# Mutating a nanobody against a Halomonas PqqD family protein

Target, a PqqD family protein from Halomonas: MMINSGSIVRRNPVIIAAGVDEEIVMMSSDCGQYFGLSSVAAHIWRLMEEPVRIDTLVELLCEHYDIDPASCEADTLDFAKKMLDAGLFEEINY

Starting nanobody, numbered sequentially: QVQLVQSGGGLVQAGGSLRLSCAASVRNFGSVLFGWYRQAPGKQRELVADINFIGSTDYADSGKGRFTISRDNAKNTVYLQMNRLKPEDTAVYYCHAYDRSGSGSEAWGQGTQVTVSS

A model of the two together, with the target as the first chain:
């Protein structure tokens, strides 16, 4: 998946997700596999109730966590690419 | 400057488990990439696992499915859970930190011996 800081991503609506304490437990209805998000990853998922630009995610995370913007952007892009590849996120193309 | 203090390790029989810990003394914990490396006698130091700010992980094939890296941002600590240990896992394990802020810098923990007996 090729995405950048201007890309818009959303939760894949076919994924069944539930919060357990501060974690997110997710299941793909297609294959019945379970996935888990904790800590910062769970926080990102919660920020995505609506579609969001990657650079907006980076801005919000840098306001909350002690991390430099370049590192945050790199890590957010890497995470989003992995979530897109796993079918947990979708890219919105307008 | 990042300082890393490791704990855990020791002797265990094949099939057993160990958990390694690495406490980091650092500002800007989110800007630091952490990893675990190992070095067996006569071999080069090799990556075992790494983890970034968000918790995204990568694993070397030798430990994939058996080893789990995690980080606790509240405790400034990184862990390596090793399950179903094999004699070939015998090595000195090193915690590694790469601080991405500024010009970049790295630090290594002191190393901890893991010995897996058959």

All structures and outcomes here were computed from predicted interfaces, not measured.

## F29R and R100Y

Introduced together, F29R and R100Y were a large setback for predicted binding. R29 in CDR1 gained a salt bridge to target D66, but Y100 in CDR3 offered target D75 only a hydrogen bond in place of arginine's salt bridge. Binder S31 and F53 also lost their hydrogen bonds to the target.

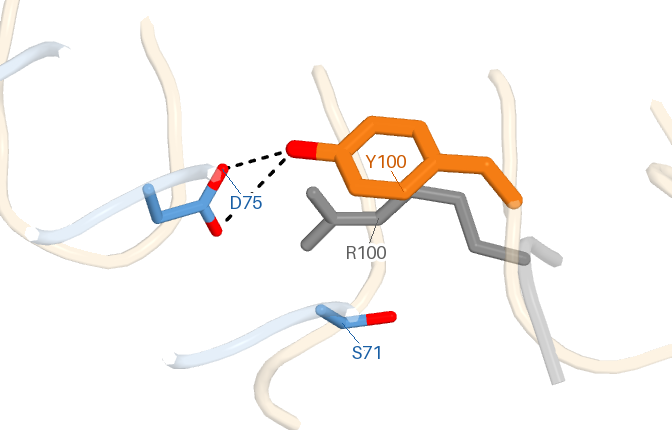
R100Y beside target S71 and D75, with the old side chain gray, the new one orange and target residues blue. In every panel, a dashed line is a polar contact in that particular model; the discussion ignores those that don't recur across predictions.

## G30L and S31N

With G30L and S31N, the complex was predicted to form more readily. L30 traded glycine's backbone hydrogen bond with target D66 for packing against target Y65. N31 kept the bond to the target's D68 backbone, lay against I67 and D68, and reached S71. The fuller CDR1 contact probably helped, and this pair became the incumbent.

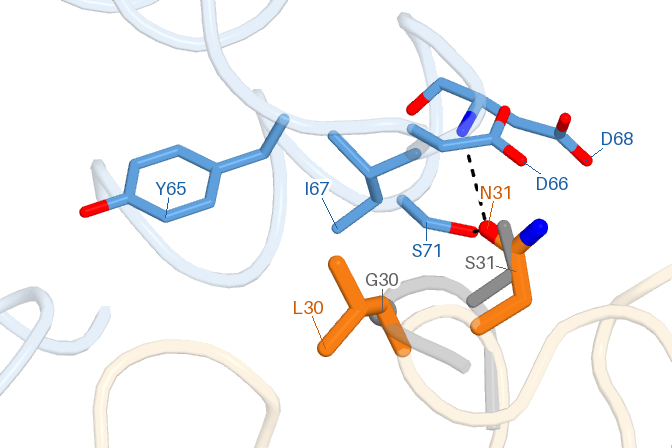
S31N and G30L with target Y65, D66, I67, D68 and S71.

## N31Q and F53D

N31Q with F53D strongly disfavored predicted binding, leaving no reliable model of the complex. F53 in CDR2 had rested against target V40, Y65, I67 and D75. An aspartate there would put charge on a largely hydrophobic patch beside another acid, though the longer Q31 may also have hurt.

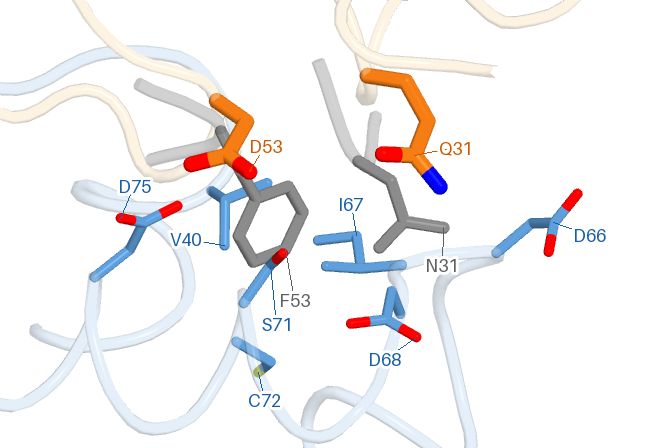
F53D and N31Q with target V40, I67, D68, S71 and D75.

## I54T

With I54T in place, predicted binding was stronger than the incumbent's. Threonine kept contact with the target's helical V40, I44, D75 and F79 while releasing A41 and T76, and binder S56 settled against F79. A smaller side chain perhaps let CDR2 seat better. The mutation was carried forward.

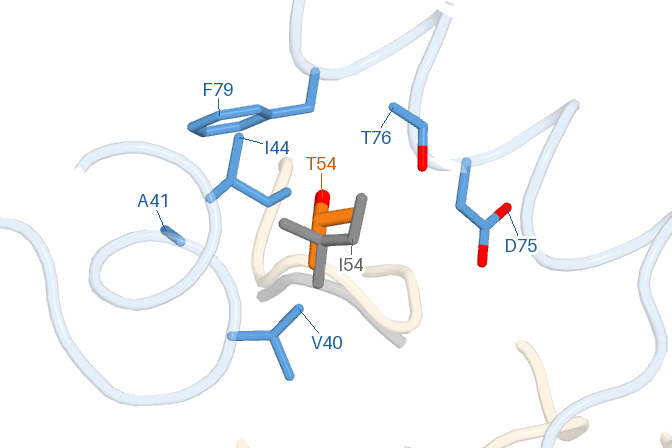
I54T with target V40, A41, I44, D75, T76 and F79.

## L30N and T54W

For L30N with T54W, predicted affinity fell far below the incumbent's. N30 exchanged packing against target Y65 for a hydrogen bond to the D66 backbone. W54 reached further, to target L61, Y65 and C72, but binder N31 lost target I67 and binder F53 lost its packing against target D75. The bulky ring may have displaced its neighbors.

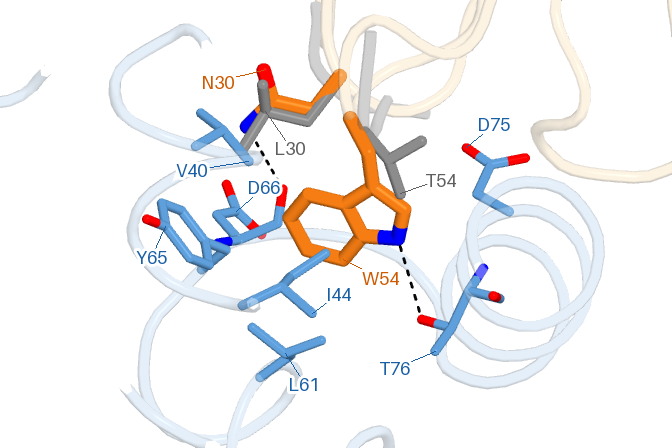
T54W and L30N with target V40, I44, L61, Y65, D66 and D75.

## F53L and R100H

F53L and R100H together set predicted binding back sharply, and the binder could not be placed with confidence. Leucine lacks the ring that covered target V40, Y65 and I67, while histidine, short and mostly neutral, is a poor substitute in the salt bridge to target D75.

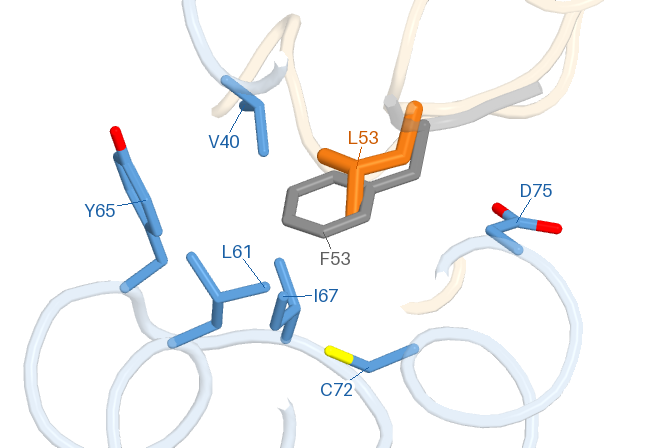
F53L with target V40, Y65, I67 and D75.

## L30R and T54I

With L30R and T54I, the modelled complex formed much less readily. R30 still lay against target Y65, and I54 regained target A41 and T76. However, binder N31 lost its bond to target S71, and binder N52 its bond to target D78. This fit the earlier preference for threonine, although R30 may have shared the cost.

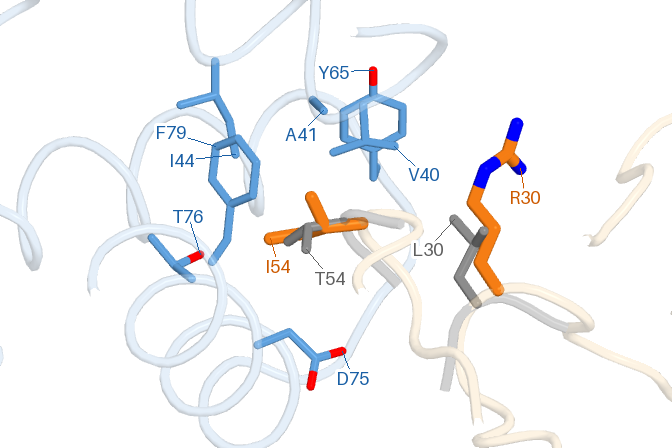
T54I and L30R with target V40, A41, I44, Y65, T76 and F79.

## Y98E

Y98E in CDR3 disfavored predicted binding. Neither residue touched the target consistently, yet binder N31 and R100 both lost contacts with target S71. The effect was presumably indirect, through loop shape or extra negative charge facing an acidic surface.

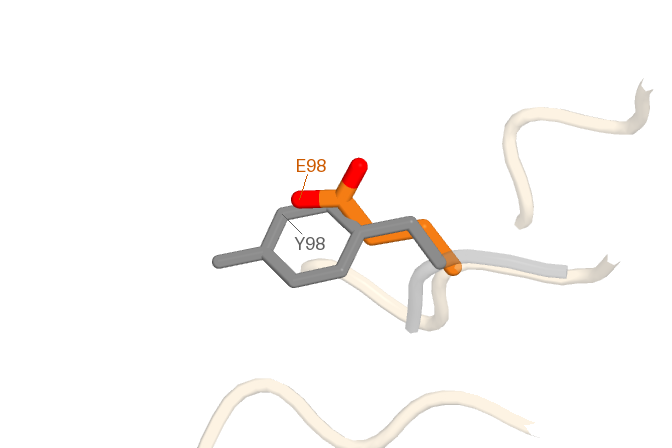
Y98E, with no target residue close enough to draw.

## N52S and D58E

With N52S and D58E in place, computed binding was far weaker than the incumbent's. The shorter S52 only grazed target D75 and lost the hydrogen bond to D78. E58 kept the salt bridge to target K82, but binder S56 came away from target D78, F79 and K82, suggesting that this polar network depends on side-chain length.

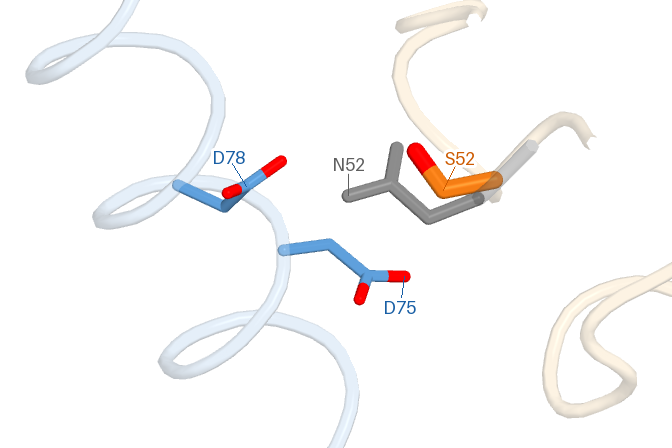
N52S with target D75 and D78.

## T54V and S56T

T54V with S56T left predicted affinity about level with the incumbent's. V54, similar in shape to threonine, kept its contacts and added a backbone hydrogen bond with target A41. T56 merely leaned on target K82, losing serine's bonds to D78 and K82. Gain and loss may have cancelled, and the incumbent stayed.

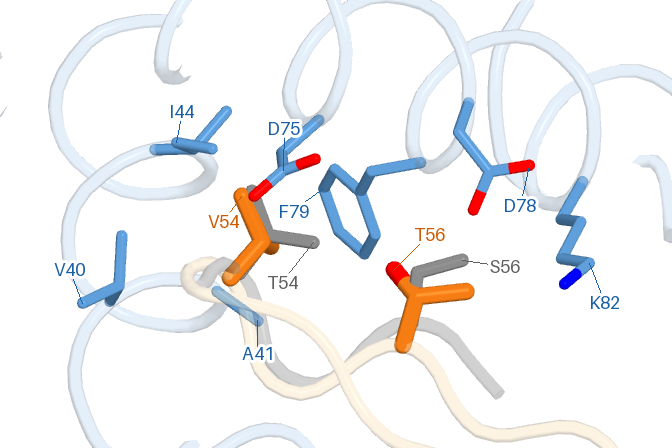
T54V and S56T with target V40, A41, I44, D78, F79 and K82.

## N31K and R100L

Introducing N31K and R100L was a major setback for predicted binding, with no dependable docking. Lysine might seem suited to target D68, but it lacks the short amide that bonded to that residue's backbone and to S71. Leucine could replace neither of R100's polar links to target S71 and D75.

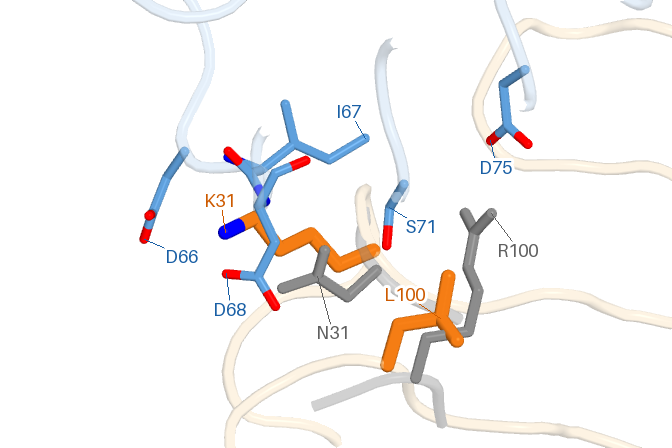
N31K and R100L laid onto the earlier design's pose, with target I67, D68, S71 and D75.

## T57S and R100I

After T57S and R100I, the complex was predicted to form far less readily, and its arrangement was uncertain. T57 had bonded to target K82 through its backbone, which serine retains, so losing arginine's charge beside target D75 was the likelier cause.

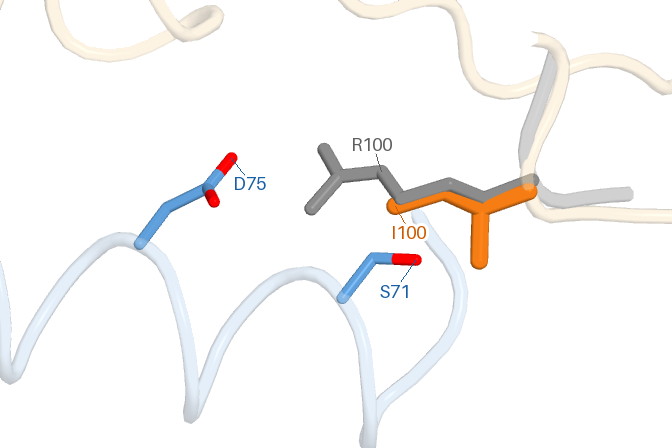
R100I laid onto the earlier design's pose, with target S71 and D75.

## L33F and S56F

L33F with S56F weighed heavily against predicted binding. F33 lost leucine's marginal contact with target D75. F56 lay against target F79 and K82 but had no hydroxyl to bond with D78 or K82, and binder T57 also lost its bond to K82. Added hydrophobic bulk apparently did not compensate.

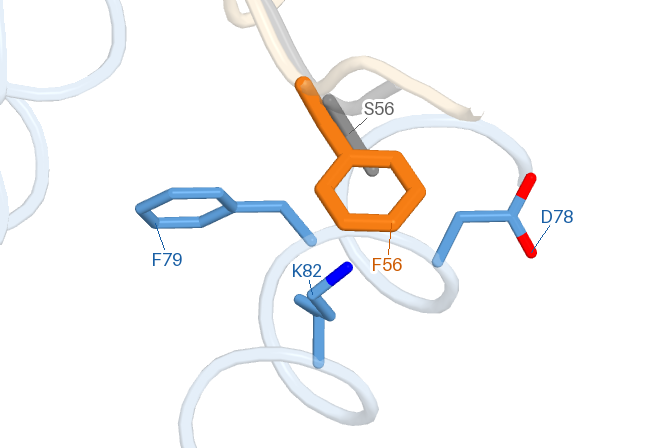
S56F with target D78, F79 and K82.

## L30P and T57A

With L30P and T57A in place, predicted binding exceeded the incumbent's. P30 lay against target D66 and I67 instead of Y65, and binder N28 gained contact with D66. A57 lost the backbone bond to target K82. Proline may have steadied CDR1, though its effect was not isolated, and both mutations were kept.

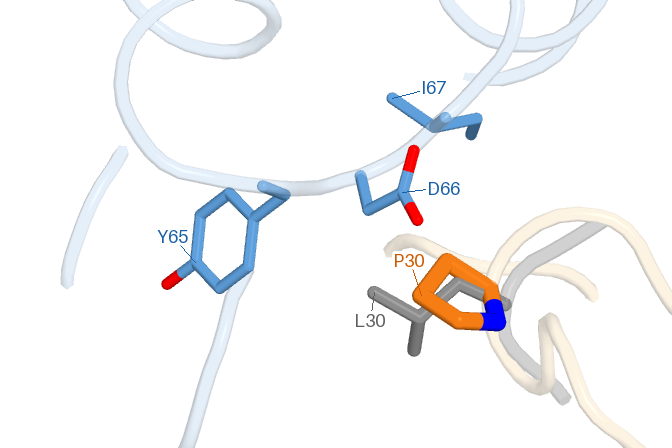
L30P with target Y65, D66 and I67.

## F53Q

With F53Q, predicted affinity dropped steeply and no trustworthy complex emerged. This single mutation showed the importance of the binder's phenylalanine: a polar amide probably cannot cover target V40, Y65 and I67 as the ring did.

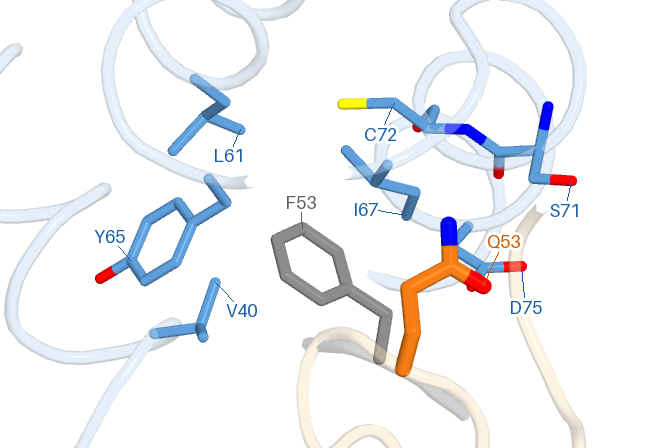
F53Q laid onto the earlier design's pose, with target V40, Y65, I67 and D75.

## P30F and S56N

P30F and S56N together were a setback for predicted binding. F30 added target Y65 to proline's contacts, but binder N28 lost target D66. N56 still bonded to target K82 while losing D78 and F79. Binder T54 also lost target I44 and a backbone bond it had acquired with A41, suggesting that CDR2 had shifted.

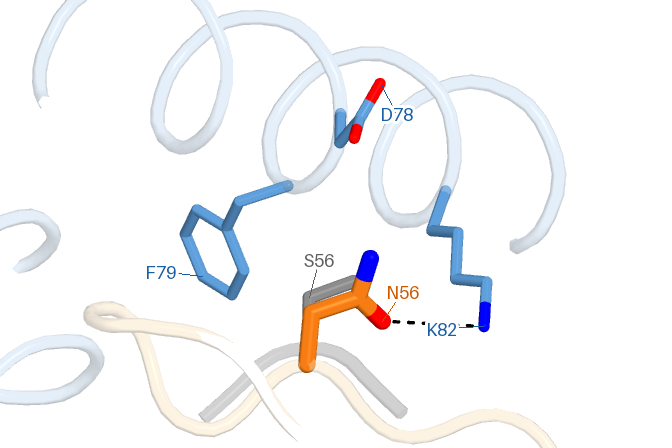
S56N with target D78, F79 and K82.

## T54Q and R100P

With T54Q and R100P, the computed complex formed much less readily and had no well-defined geometry. Glutamine brought a long polar side chain to the site around target V40 and F79. Proline removed the salt bridge to target D75 and may have distorted CDR3.

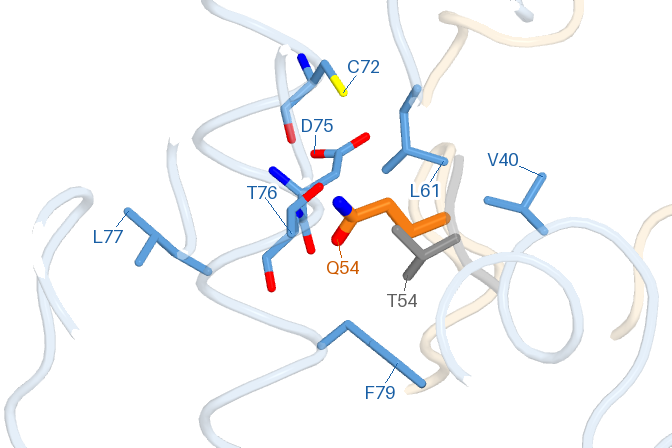
T54Q laid onto the earlier design's pose, with target V40, D75, T76 and F79.

## P30K and A57T

P30K with A57T strongly disfavored predicted binding. T57 restored the backbone bond to target K82, but K30 lay against target Y65, giving up D66 and I67 without forming a salt bridge. Binder N28 lost D66 too, pointing to CDR1 as the probable source of the decline.

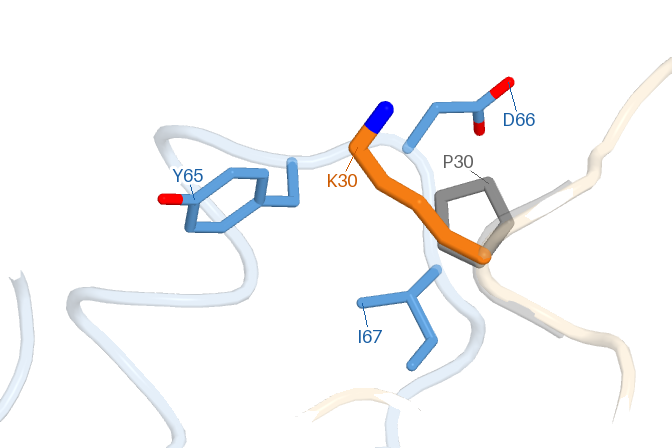
P30K with target Y65, D66 and I67.

## F53M

With F53M in place, predicted binding was weaker than the incumbent's. Methionine kept target V40, Y65 and I67 and the backbone bond to D75, but no longer packed against D75. Binder N31 and T54 also lost contacts. A flexible hydrophobic chain seemed to replace the ring partly, and better than glutamine had.

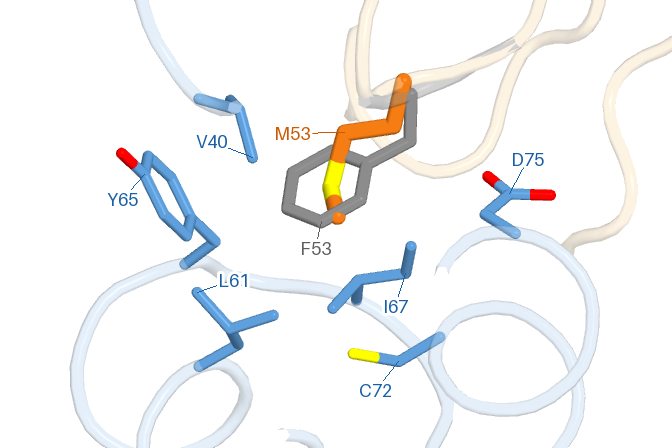
F53M with target V40, Y65, I67 and D75.

## The final design

The best design carried G30P, S31N, I54T and T57A. Its predicted binding was far better than the starting nanobody's, with a confidently modelled interface.

Final sequence: QVQLVQSGGGLVQAGGSLRLSCAASVRNFPNVLFGWYRQAPGKQRELVADINFTGSADYADSGKGRFTISRDNAKNTVYLQMNRLKPEDTAVYYCHAYDRSGSGSEAWGQGTQVTVSS

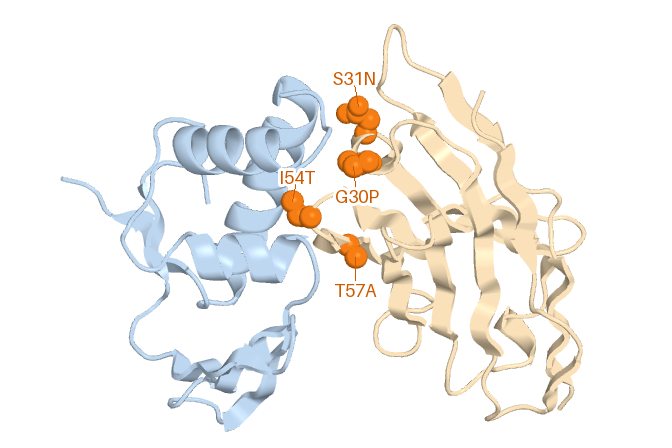
The final complex, with the target pale blue, the binder pale orange and side chains that differ from the start as orange spheres.

## What this target wants

The predictions favor a hydrophobic center in CDR2: phenylalanine at binder position 53 against target V40, Y65 and I67, and a small branched residue at 54 against target V40, I44 and F79. Threonine outperformed isoleucine there, and valine was tolerated alongside S56T.

Around that center they favor polar partners for the target's charges. Binder R100 pairs with target D75, while binder N52, S56 and D58 engage target D78 and K82. Every mutant lacking R100 fared far worse, although each carried a second mutation. In CDR1, compact P30 and N31 together suit the target's loop from D66 to D68.

The models argue against polar residues at binder position 53, bulk at 54 or 56, and an acid at 98. Mutants adding lysine or arginine to CDR1 also fared poorly, despite the acidic loop opposite.